# Side-chain substitutions in a minibinder against a Pandoraea secretion chaperone

A methionine sits amid the hydrophobic side chains of a largely helical site on the target, a CesD/SycD/LcrH family type III secretion system chaperone from Pandoraea. A 94-residue minibinder is modelled against this site. All structures and effects on binding described here are a prediction model's estimates, plausible but unmeasured.

Target sequence: MQQYSAPHAIVETQVPARGTAHDNPTHHPARTEGAPRSPTDTVSPNASPSASTATSPIDSPIASQAFSHAYALCAANDFVGAARAFADLCLAYPERTDAYKAFGYVLCQLGDYQHAVAPLMIAIARNYGDPEPLYFAAVCMQRNGDVEIAREMAVDALDMVRRTGRPSDLHDKLTRLIDAL

Starting binder sequence: MIRIILRFIRAFADAELDILEDDDSEDVDSAYDDVSFYEQVIKEFGISIRRLLEELAEDGEIDEDTEEDVLEELDSIDEEALEAALERRRRRRR

Here is the predicted structure of the unmutated complex.
Amino acid sequence: MQQYSAPHAIVETQVPARGTAHDNPTHHPARTEGAPRSPTDTVSPNASPSASTATSPIDSPIASQAFSHAYALCAANDFVGAARAFADLCLAYPERTDAYKAFGYVLCQLGDYQHAVAPLMIAIARNYGDPEPLYFAAVCMQRNGDVEIAREMAVDALDMVRRTGRPSDLHDKLTRLIDAL
Amino acid sequence: MIRIILRFIRAFADAELDILEDDDSEDVDSAYDDVSFYEQVIKEFGISIRRLLEELAEDGEIDEDTEEDVLEELDSIDEEALEAALERRRRRRR
């Protein structure tokens, strides 16, 4: 990955004079929730209204729009923006496995293999029949110097591809990775 | 699979050390500077690994001693990582 001379997308156009102290908390928090969405807030102690505990709907229109927006940033080659958008999505909808997978993928595109590890493992552990995040994880481990484990991951991912009949493109990528290890 | 899981646990702990260390590379996502996101990643990582370990043990792919050893290593990360992250962020504030 690029080392060091990469131009920073977050260049110093901003003046980080905000080191401390001048708080303008008043223009925001004064009325962030001025309109109580649900009148049931007064009975929040019961917390039964959102008893939707186990699984959040992964087809939420708001979550799906946010995912599409982040994906569009990838299509525009704005991986820094995409990483931020997917991270926000992971934070807002921690149950969406596809958001963690996409976040890890974007970090791999940025060459940040070290930080891609946790989101990829989350995606792998929640749906270990999907070879894609395991392939990306193998690349990350190779770059981190963990060649033995990278090979194990790649072999496991190749077995998944063979069982599911997925496109041969991933098969070829996995074969080349194994050969290079 | 257990070696893979253990390597992920250790790789995550290593990445945590880099996050705590000032992280001035700046050409990579700053989401891990957000304490809330960092805490969520630790939590979801732990939940996901525990569930996978339970499935592997139920399928007979690992024994109970192995499951217990991995859970112990996982538990040490959840606690130490959170405390370290909070202390580092407190120190950055001046």

In the starting model, Ile4 and Phe8 of binder helix 1 lie against a target patch that includes Val117, Met121 and Met153. Tyr32, in the binder's connecting loop, meets target Phe103 and His115. Binder helix 2 runs from target Ala87 and Leu91, past Met121, to Arg126 and Tyr128. Each step applies its substitutions to the running best, initially the starting binder.

## Helix 2 and the target surface around Tyr100

Step 1 builds the p.Glu26Asp/p.Gln40Phe/p.Lys43Arg variant from the running best, and it is predicted to be the weaker binder. Gln40, in binder helix 2, hydrogen-bonds to target Tyr100 and the backbone of Cys90 while resting against Leu91 and Pro94. Phenylalanine touches the same residues but has no amide with which to make those bonds. Binder positions 26 and 43 have no lasting target contact before or after. The pose also shifts, bringing binder Arg51 near the like charge of target Arg126, which may add to the cost.

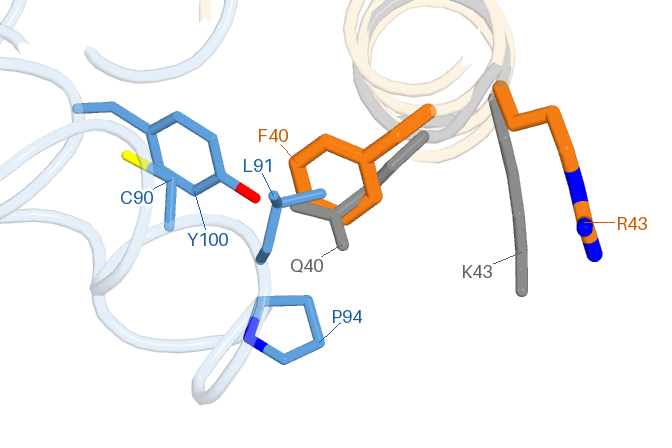
Close-up of p.Gln40Phe/p.Lys43Arg, with old side chains in gray, new ones in orange, and target Cys90, Leu91, Pro94 and Tyr100 in blue. The close-ups each come from a single predicted structure, whose polar contacts are dashed; a bond that most other predictions lack is treated as absent in the text.

In step 2, the computed verdict on p.Asp33Ser/p.Gln40Phe is that binding worsens. Binder loop position 33 stays clear of the target with either side chain, and Phe40 again offers packing without hydrogen bonds. Elsewhere, binder Arg7 gains a salt bridge to target Glu148, while binder Phe8 loses target Ile124 and Ala137. Suspicion falls on Phe40, the substitution shared with step 1.

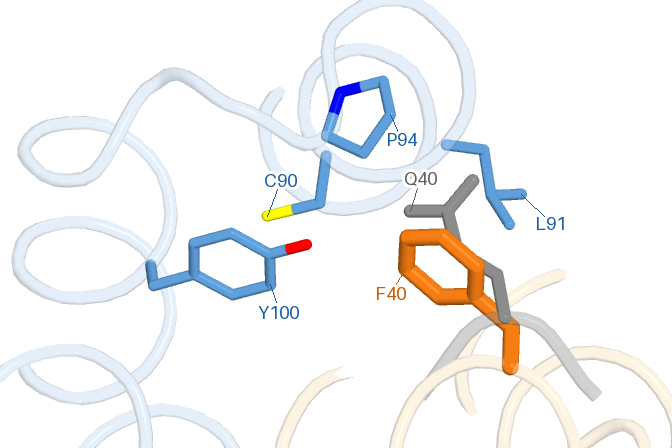
The p.Gln40Phe substitution beside target Cys90, Leu91, Pro94 and Tyr100.

Step 3, p.Asp14Ala/p.Glu44Met, is predicted to hinder binding severely. In the running best, Glu44 of binder helix 2 lies against target Pro94 and Tyr100 and forms a salt bridge with Arg126, whereas binder Asp14 in helix 1 has no persistent partner. The variant cannot be placed reliably on the target, so its contacts are unknown. A plausible cause is that uncharged methionine cannot keep the salt bridge.

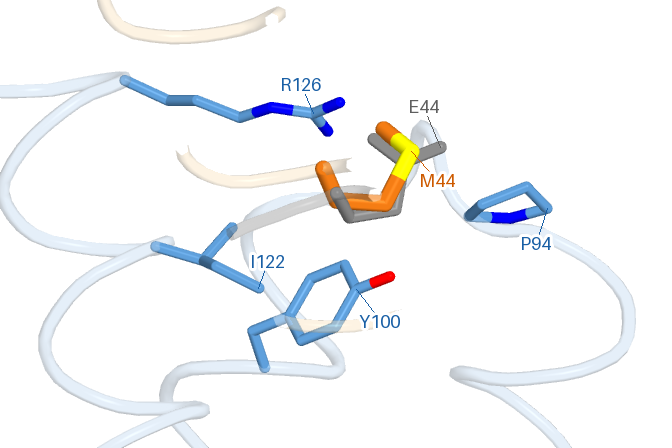
The p.Glu44Met substitution with target Pro94, Tyr100, Ile122 and Arg126.

If p.Phe37Met/p.Glu44Phe of step 4 is tested, it should come out far behind the running best. Phe37 of binder helix 2 originally sets its ring against target Ala87 and Phe103. The variant gives up this ring together with the carboxylate that pairs with target Arg126, and no dependable pose emerges. Either loss could be responsible, although the result echoes step 3.

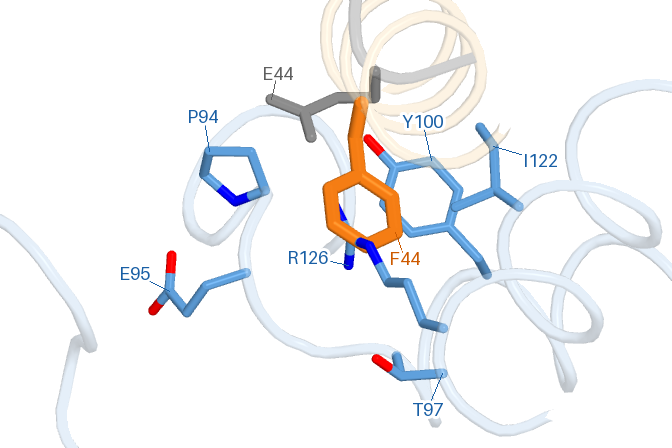
The p.Glu44Phe substitution, with the variant laid onto the earlier design's pose, near target Pro94, Tyr100, Ile122 and Arg126.

Against the running best, p.Phe12Met/p.Glu26His/p.Gln40Met in step 5 likely loses on predicted binding. Methionine at binder position 12 preserves the helix 1 contact with target Ala118, and binder position 26 remains unengaged. Binder Met40 lies against target Cys90, Leu91 and Tyr100 but makes no hydrogen bonds to them. Since methionine is close to glutamine in size, the result suggests that polarity, beyond simple fit, matters at this position.

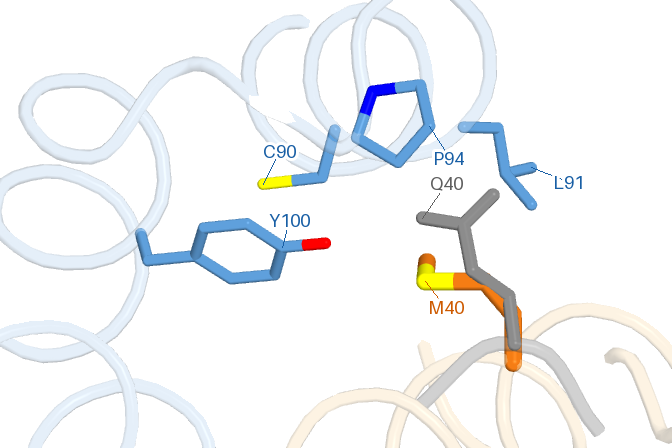
The p.Gln40Met substitution among target Cys90, Leu91, Pro94 and Tyr100.

## The connecting loop and its flanking helices

With p.Asp18Pro/p.Tyr32Arg in step 6, modelled binding gets worse. Binder Tyr32 rests against target Phe103 and His115 and hydrogen-bonds to the His115 backbone, whereas arginine finds no stable contact. In binder helix 1, Pro18 touches target His115 but gives up the hydrogen bond from Asp18 to target Gln114. The lost aromatic contact may be the cause, but proline, lacking a backbone NH, could also disturb the helix.

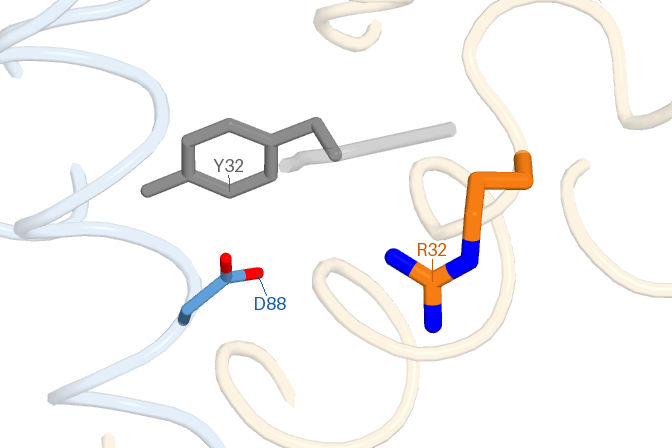
The p.Tyr32Arg substitution, with the old binder laid onto the new pose, near target Asp88.

Step 7 derives p.Ile19Ser/p.Asp23Glu/p.Ala31Pro from the running best, giving what is predicted to be the stronger binder. Ala31 in the binder loop only grazes target Ala87 and Phe103, while proline settles against them and reaches Arg84. Its ring adds nonpolar surface and may stiffen the loop next to binder Tyr32. Binder Ser19 in helix 1 retains little of isoleucine's contact with target His115, and loop position 23 stays off the interface. Binder Glu44 and Ser48 also pick up target Ile122. Proline is the most evident explanation, though it is not tested alone. This variant becomes the running best, and all three substitutions carry forward.

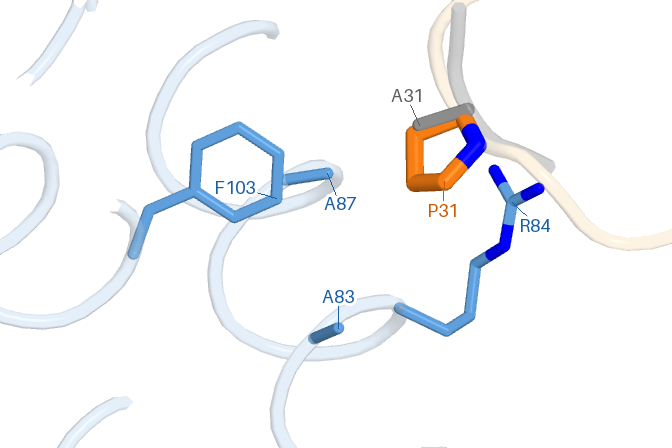
The p.Ala31Pro substitution with target Ala83, Arg84, Ala87 and Phe103.

The verdict on p.Ala15Gly/p.Asp18Glu/p.Phe45Gln in step 8 is a large drop in predicted binding. Before the change, Phe45 of binder helix 2 occupies the hydrophobic surface around target Ala118 and Met121, and binder Ala15 and Asp18 engage target Gln114. Afterwards, the binder's position is too uncertain to read. Polar glutamine probably suits that surface poorly, and glycine may loosen helix 1, but their effects cannot be separated.

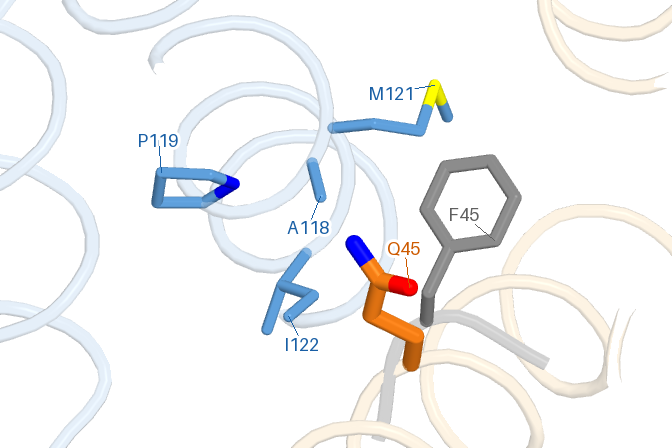
The p.Phe45Gln substitution, with the variant laid onto the earlier design's pose, beside target Ala118, Pro119, Met121 and Ile122.

For this binder, p.Gln40Tyr/p.Glu44Lys/p.Leu56Ile in step 9 is expected to hinder binding greatly. All three positions lie in binder helix 2, where Gln40 hydrogen-bonds to target Cys90 and Tyr100, Glu44 pairs with target Arg126, and Leu56 meets target Tyr128. The variant yields no trustworthy pose. In the old arrangement, lysine would put a positive charge near the target's arginine, so repulsion may compound the loss of the original polar contacts.

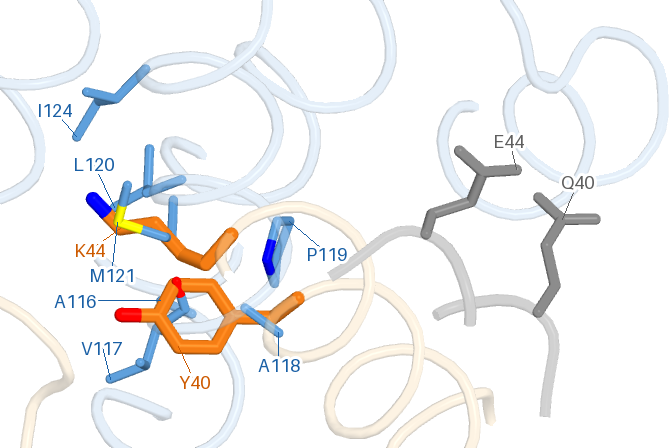
The p.Gln40Tyr/p.Glu44Lys substitutions, with the variant laid onto the earlier design's pose, shown with target Val117, Ala118, Met121 and Ile124.

In step 10, p.Tyr32Thr/p.Asp34His is predicted to finish far behind the running best. Threonine keeps none of the contacts that binder Tyr32 makes with target Phe103 and His115, and histidine at binder loop position 34 loses a faint touch on target Leu91. Binder Pro31 also parts from target Arg84. Together with step 6, this suggests that neither a long charged side chain nor a short polar one replaces the tyrosine.

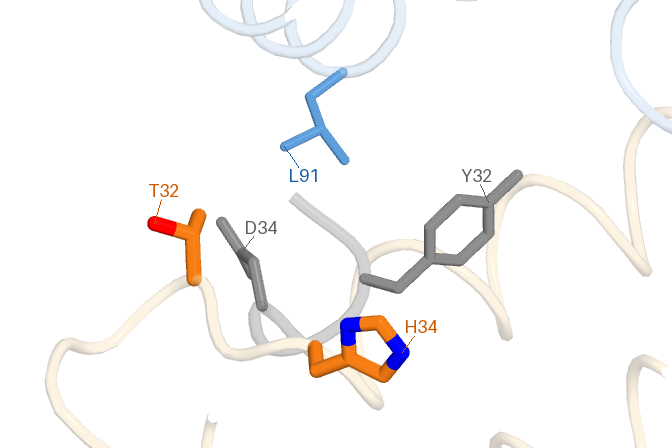
The p.Tyr32Thr/p.Asp34His substitutions, with the old binder laid onto the new pose, near target Leu91.

## Helix 1 and the target surface around Leu91

Against the running best, p.Ala11Val/p.Ser36Asp in step 11 likely wins on computed binding. In binder helix 1, Val11 keeps alanine's contact with target Val117 and extends to Gln114. In binder helix 2, Asp36 lies against target Leu91, which serine only brushes. Binder Ile5 also gains target Met121, and binder Arg7 forms a salt bridge with target Asp146. The slightly larger side chains may fill spare room at the interface, though neither can be credited alone. Both carry forward in the new running best.

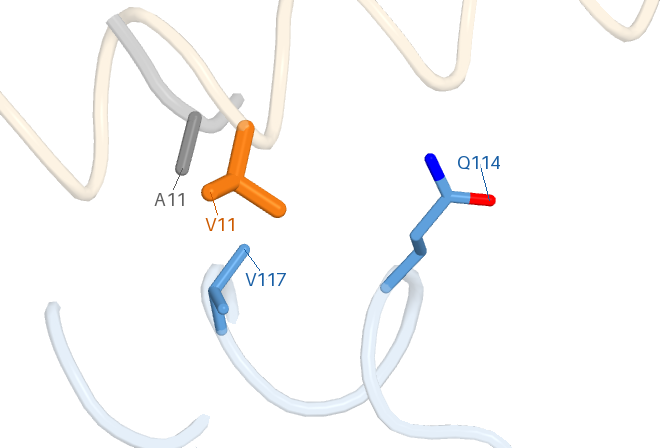
The p.Ala11Val substitution beside target Gln114 and Val117.

When step 12 introduces p.Ile4Lys/p.Asp18Ser/p.Asp34Ile, predicted binding gets worse. Ile4 of binder helix 1 nestles among target Leu134, Ile149, Glu152, Met153 and Asp156. Lysine retains only Asp156, with which it forms a salt bridge. Binder Ser18 gains a backbone hydrogen bond with target Gln114, and binder Ile34 skims target His115. The pose shifts, and binder Arg3 loses its salt bridge to target Glu152. The new polar contacts apparently do not repay the lost hydrophobic packing.

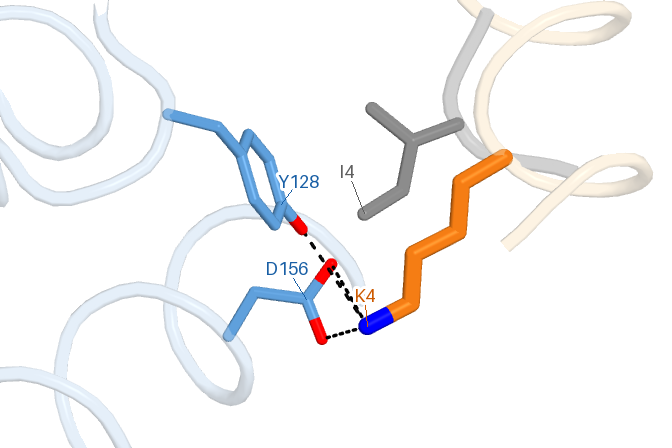
The p.Ile4Lys substitution, with the old binder laid onto the new pose, near target Tyr128 and Asp156.

The step 13 variant, p.Asp34Ile/p.Gln40Phe/p.Lys43Arg, is modelled as a much weaker binder than the running best. Binder Ile34 leaves target Leu91 to lie against His115, and binder Arg43 has no lasting partner. Binder Phe40 once more covers target Cys90, Leu91, Pro94 and Tyr100 without glutamine's hydrogen bonds. As the pose moves, binder Ile4 loses target Leu134 and binder Ile5 loses target Met121, so part of the penalty may arise in helix 1.

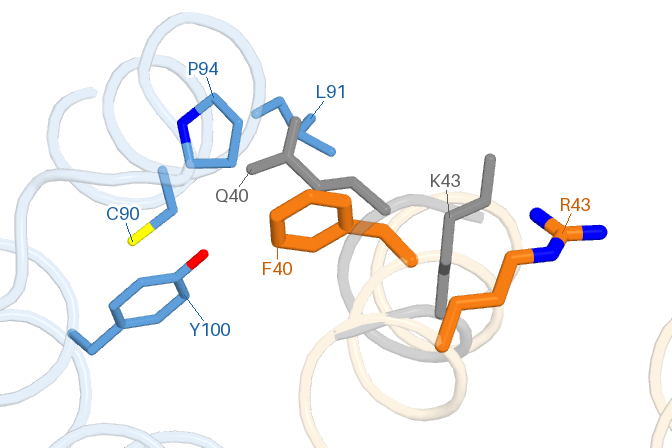
The p.Gln40Phe/p.Lys43Arg substitutions with target Cys90, Leu91, Pro94 and Tyr100.

Step 14, p.Ile4Lys/p.Asp33Ser, is predicted to hinder binding. Binder Lys4 again trades isoleucine's broad packing for a salt bridge with target Asp156, while binder position 33 stays out of contact. Binder Ile5 and Leu52 lose target Met121 and Tyr128, respectively. The agreement with step 12, despite different accompanying substitutions, supports a preference for a hydrophobic side chain at position 4.

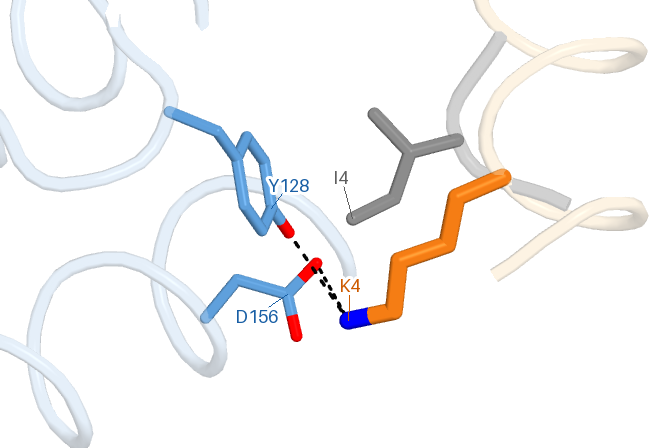
Target Tyr128 and Asp156 with the p.Ile4Lys substitution, the old binder laid onto the new pose.

If tested, p.Phe8Met/p.Ala15Asn/p.Tyr32Glu of step 15 is expected to come out far behind the running best. In binder helix 1, Met8 keeps target Met121, Ile124 and Met153 and adds Met141, but loses the ring's contacts with Val117 and Ala137. Binder Asn15 makes only glancing contacts where alanine sits against target Gln114. Binder Glu32 abandons target Phe103, Leu107 and His115, and the pose shifts. Removing aromatic rings from separate parts of the interface probably explains the result, although their shares are unknown.

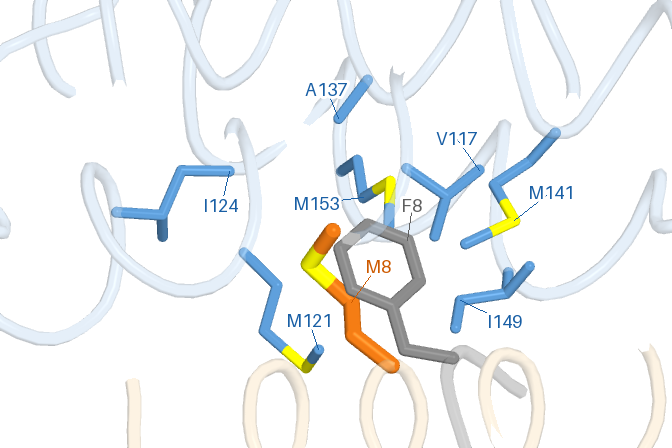
The p.Phe8Met substitution among target Val117, Met121, Ile124, Ala137, Met141 and Met153.

## The whole interface

The best design overall is that of step 11, which carries p.Ala11Val/p.Ile19Ser/p.Asp23Glu/p.Ala31Pro/p.Ser36Asp. It is predicted to bind far better than the starting binder, and its interface is modelled with confidence.

Final binder sequence: MIRIILRFIRVFADAELDSLEDEDSEDVDSPYDDVDFYEQVIKEFGISIRRLLEELAEDGEIDEDTEEDVLEELDSIDEEALEAALERRRRRRR

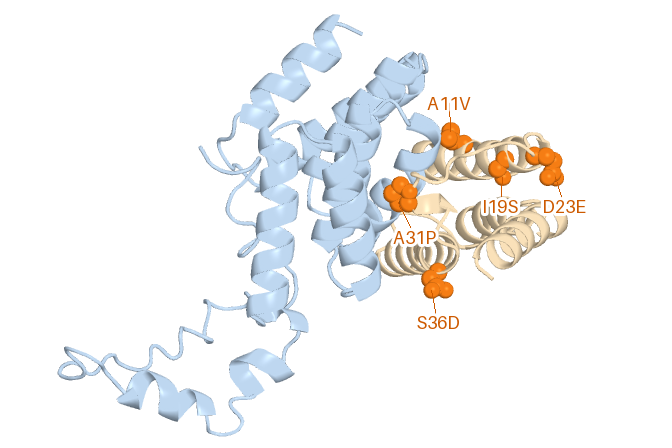
The final complex, with the target in pale blue, the binder in pale orange, and side chains that differ from the start as orange spheres.

The predictions favor a hydrophobic face on binder helix 1, with Ile4 against target Leu134, Ile149 and Met153, and Phe8 against target Val117 and Met121. Alongside these, binder Arg3 and Arg7 pair with target Glu152 and Asp146. In the loop, they favor Tyr32, which combines aromatic packing on target Phe103 with a hydrogen bond to the target's His115 backbone. Modest enlargements that add packing, namely binder Val11, Pro31 and Asp36, accompany the predicted gains.

On binder helix 2, the favored pattern keeps aromatic Phe37 and Phe45, an amide at position 40 for target Cys90 and Tyr100, and a carboxylate at position 44 for target Arg126. The predictions disfavor variants with lysine at binder position 4, a charged or small polar residue at 32, a hydrophobic or aromatic residue at 40, or a neutral or positive one at 44. Because every step combines substitutions, these preferences are inferences, best supported at those four positions, where the outcome recurs with different accompanying changes.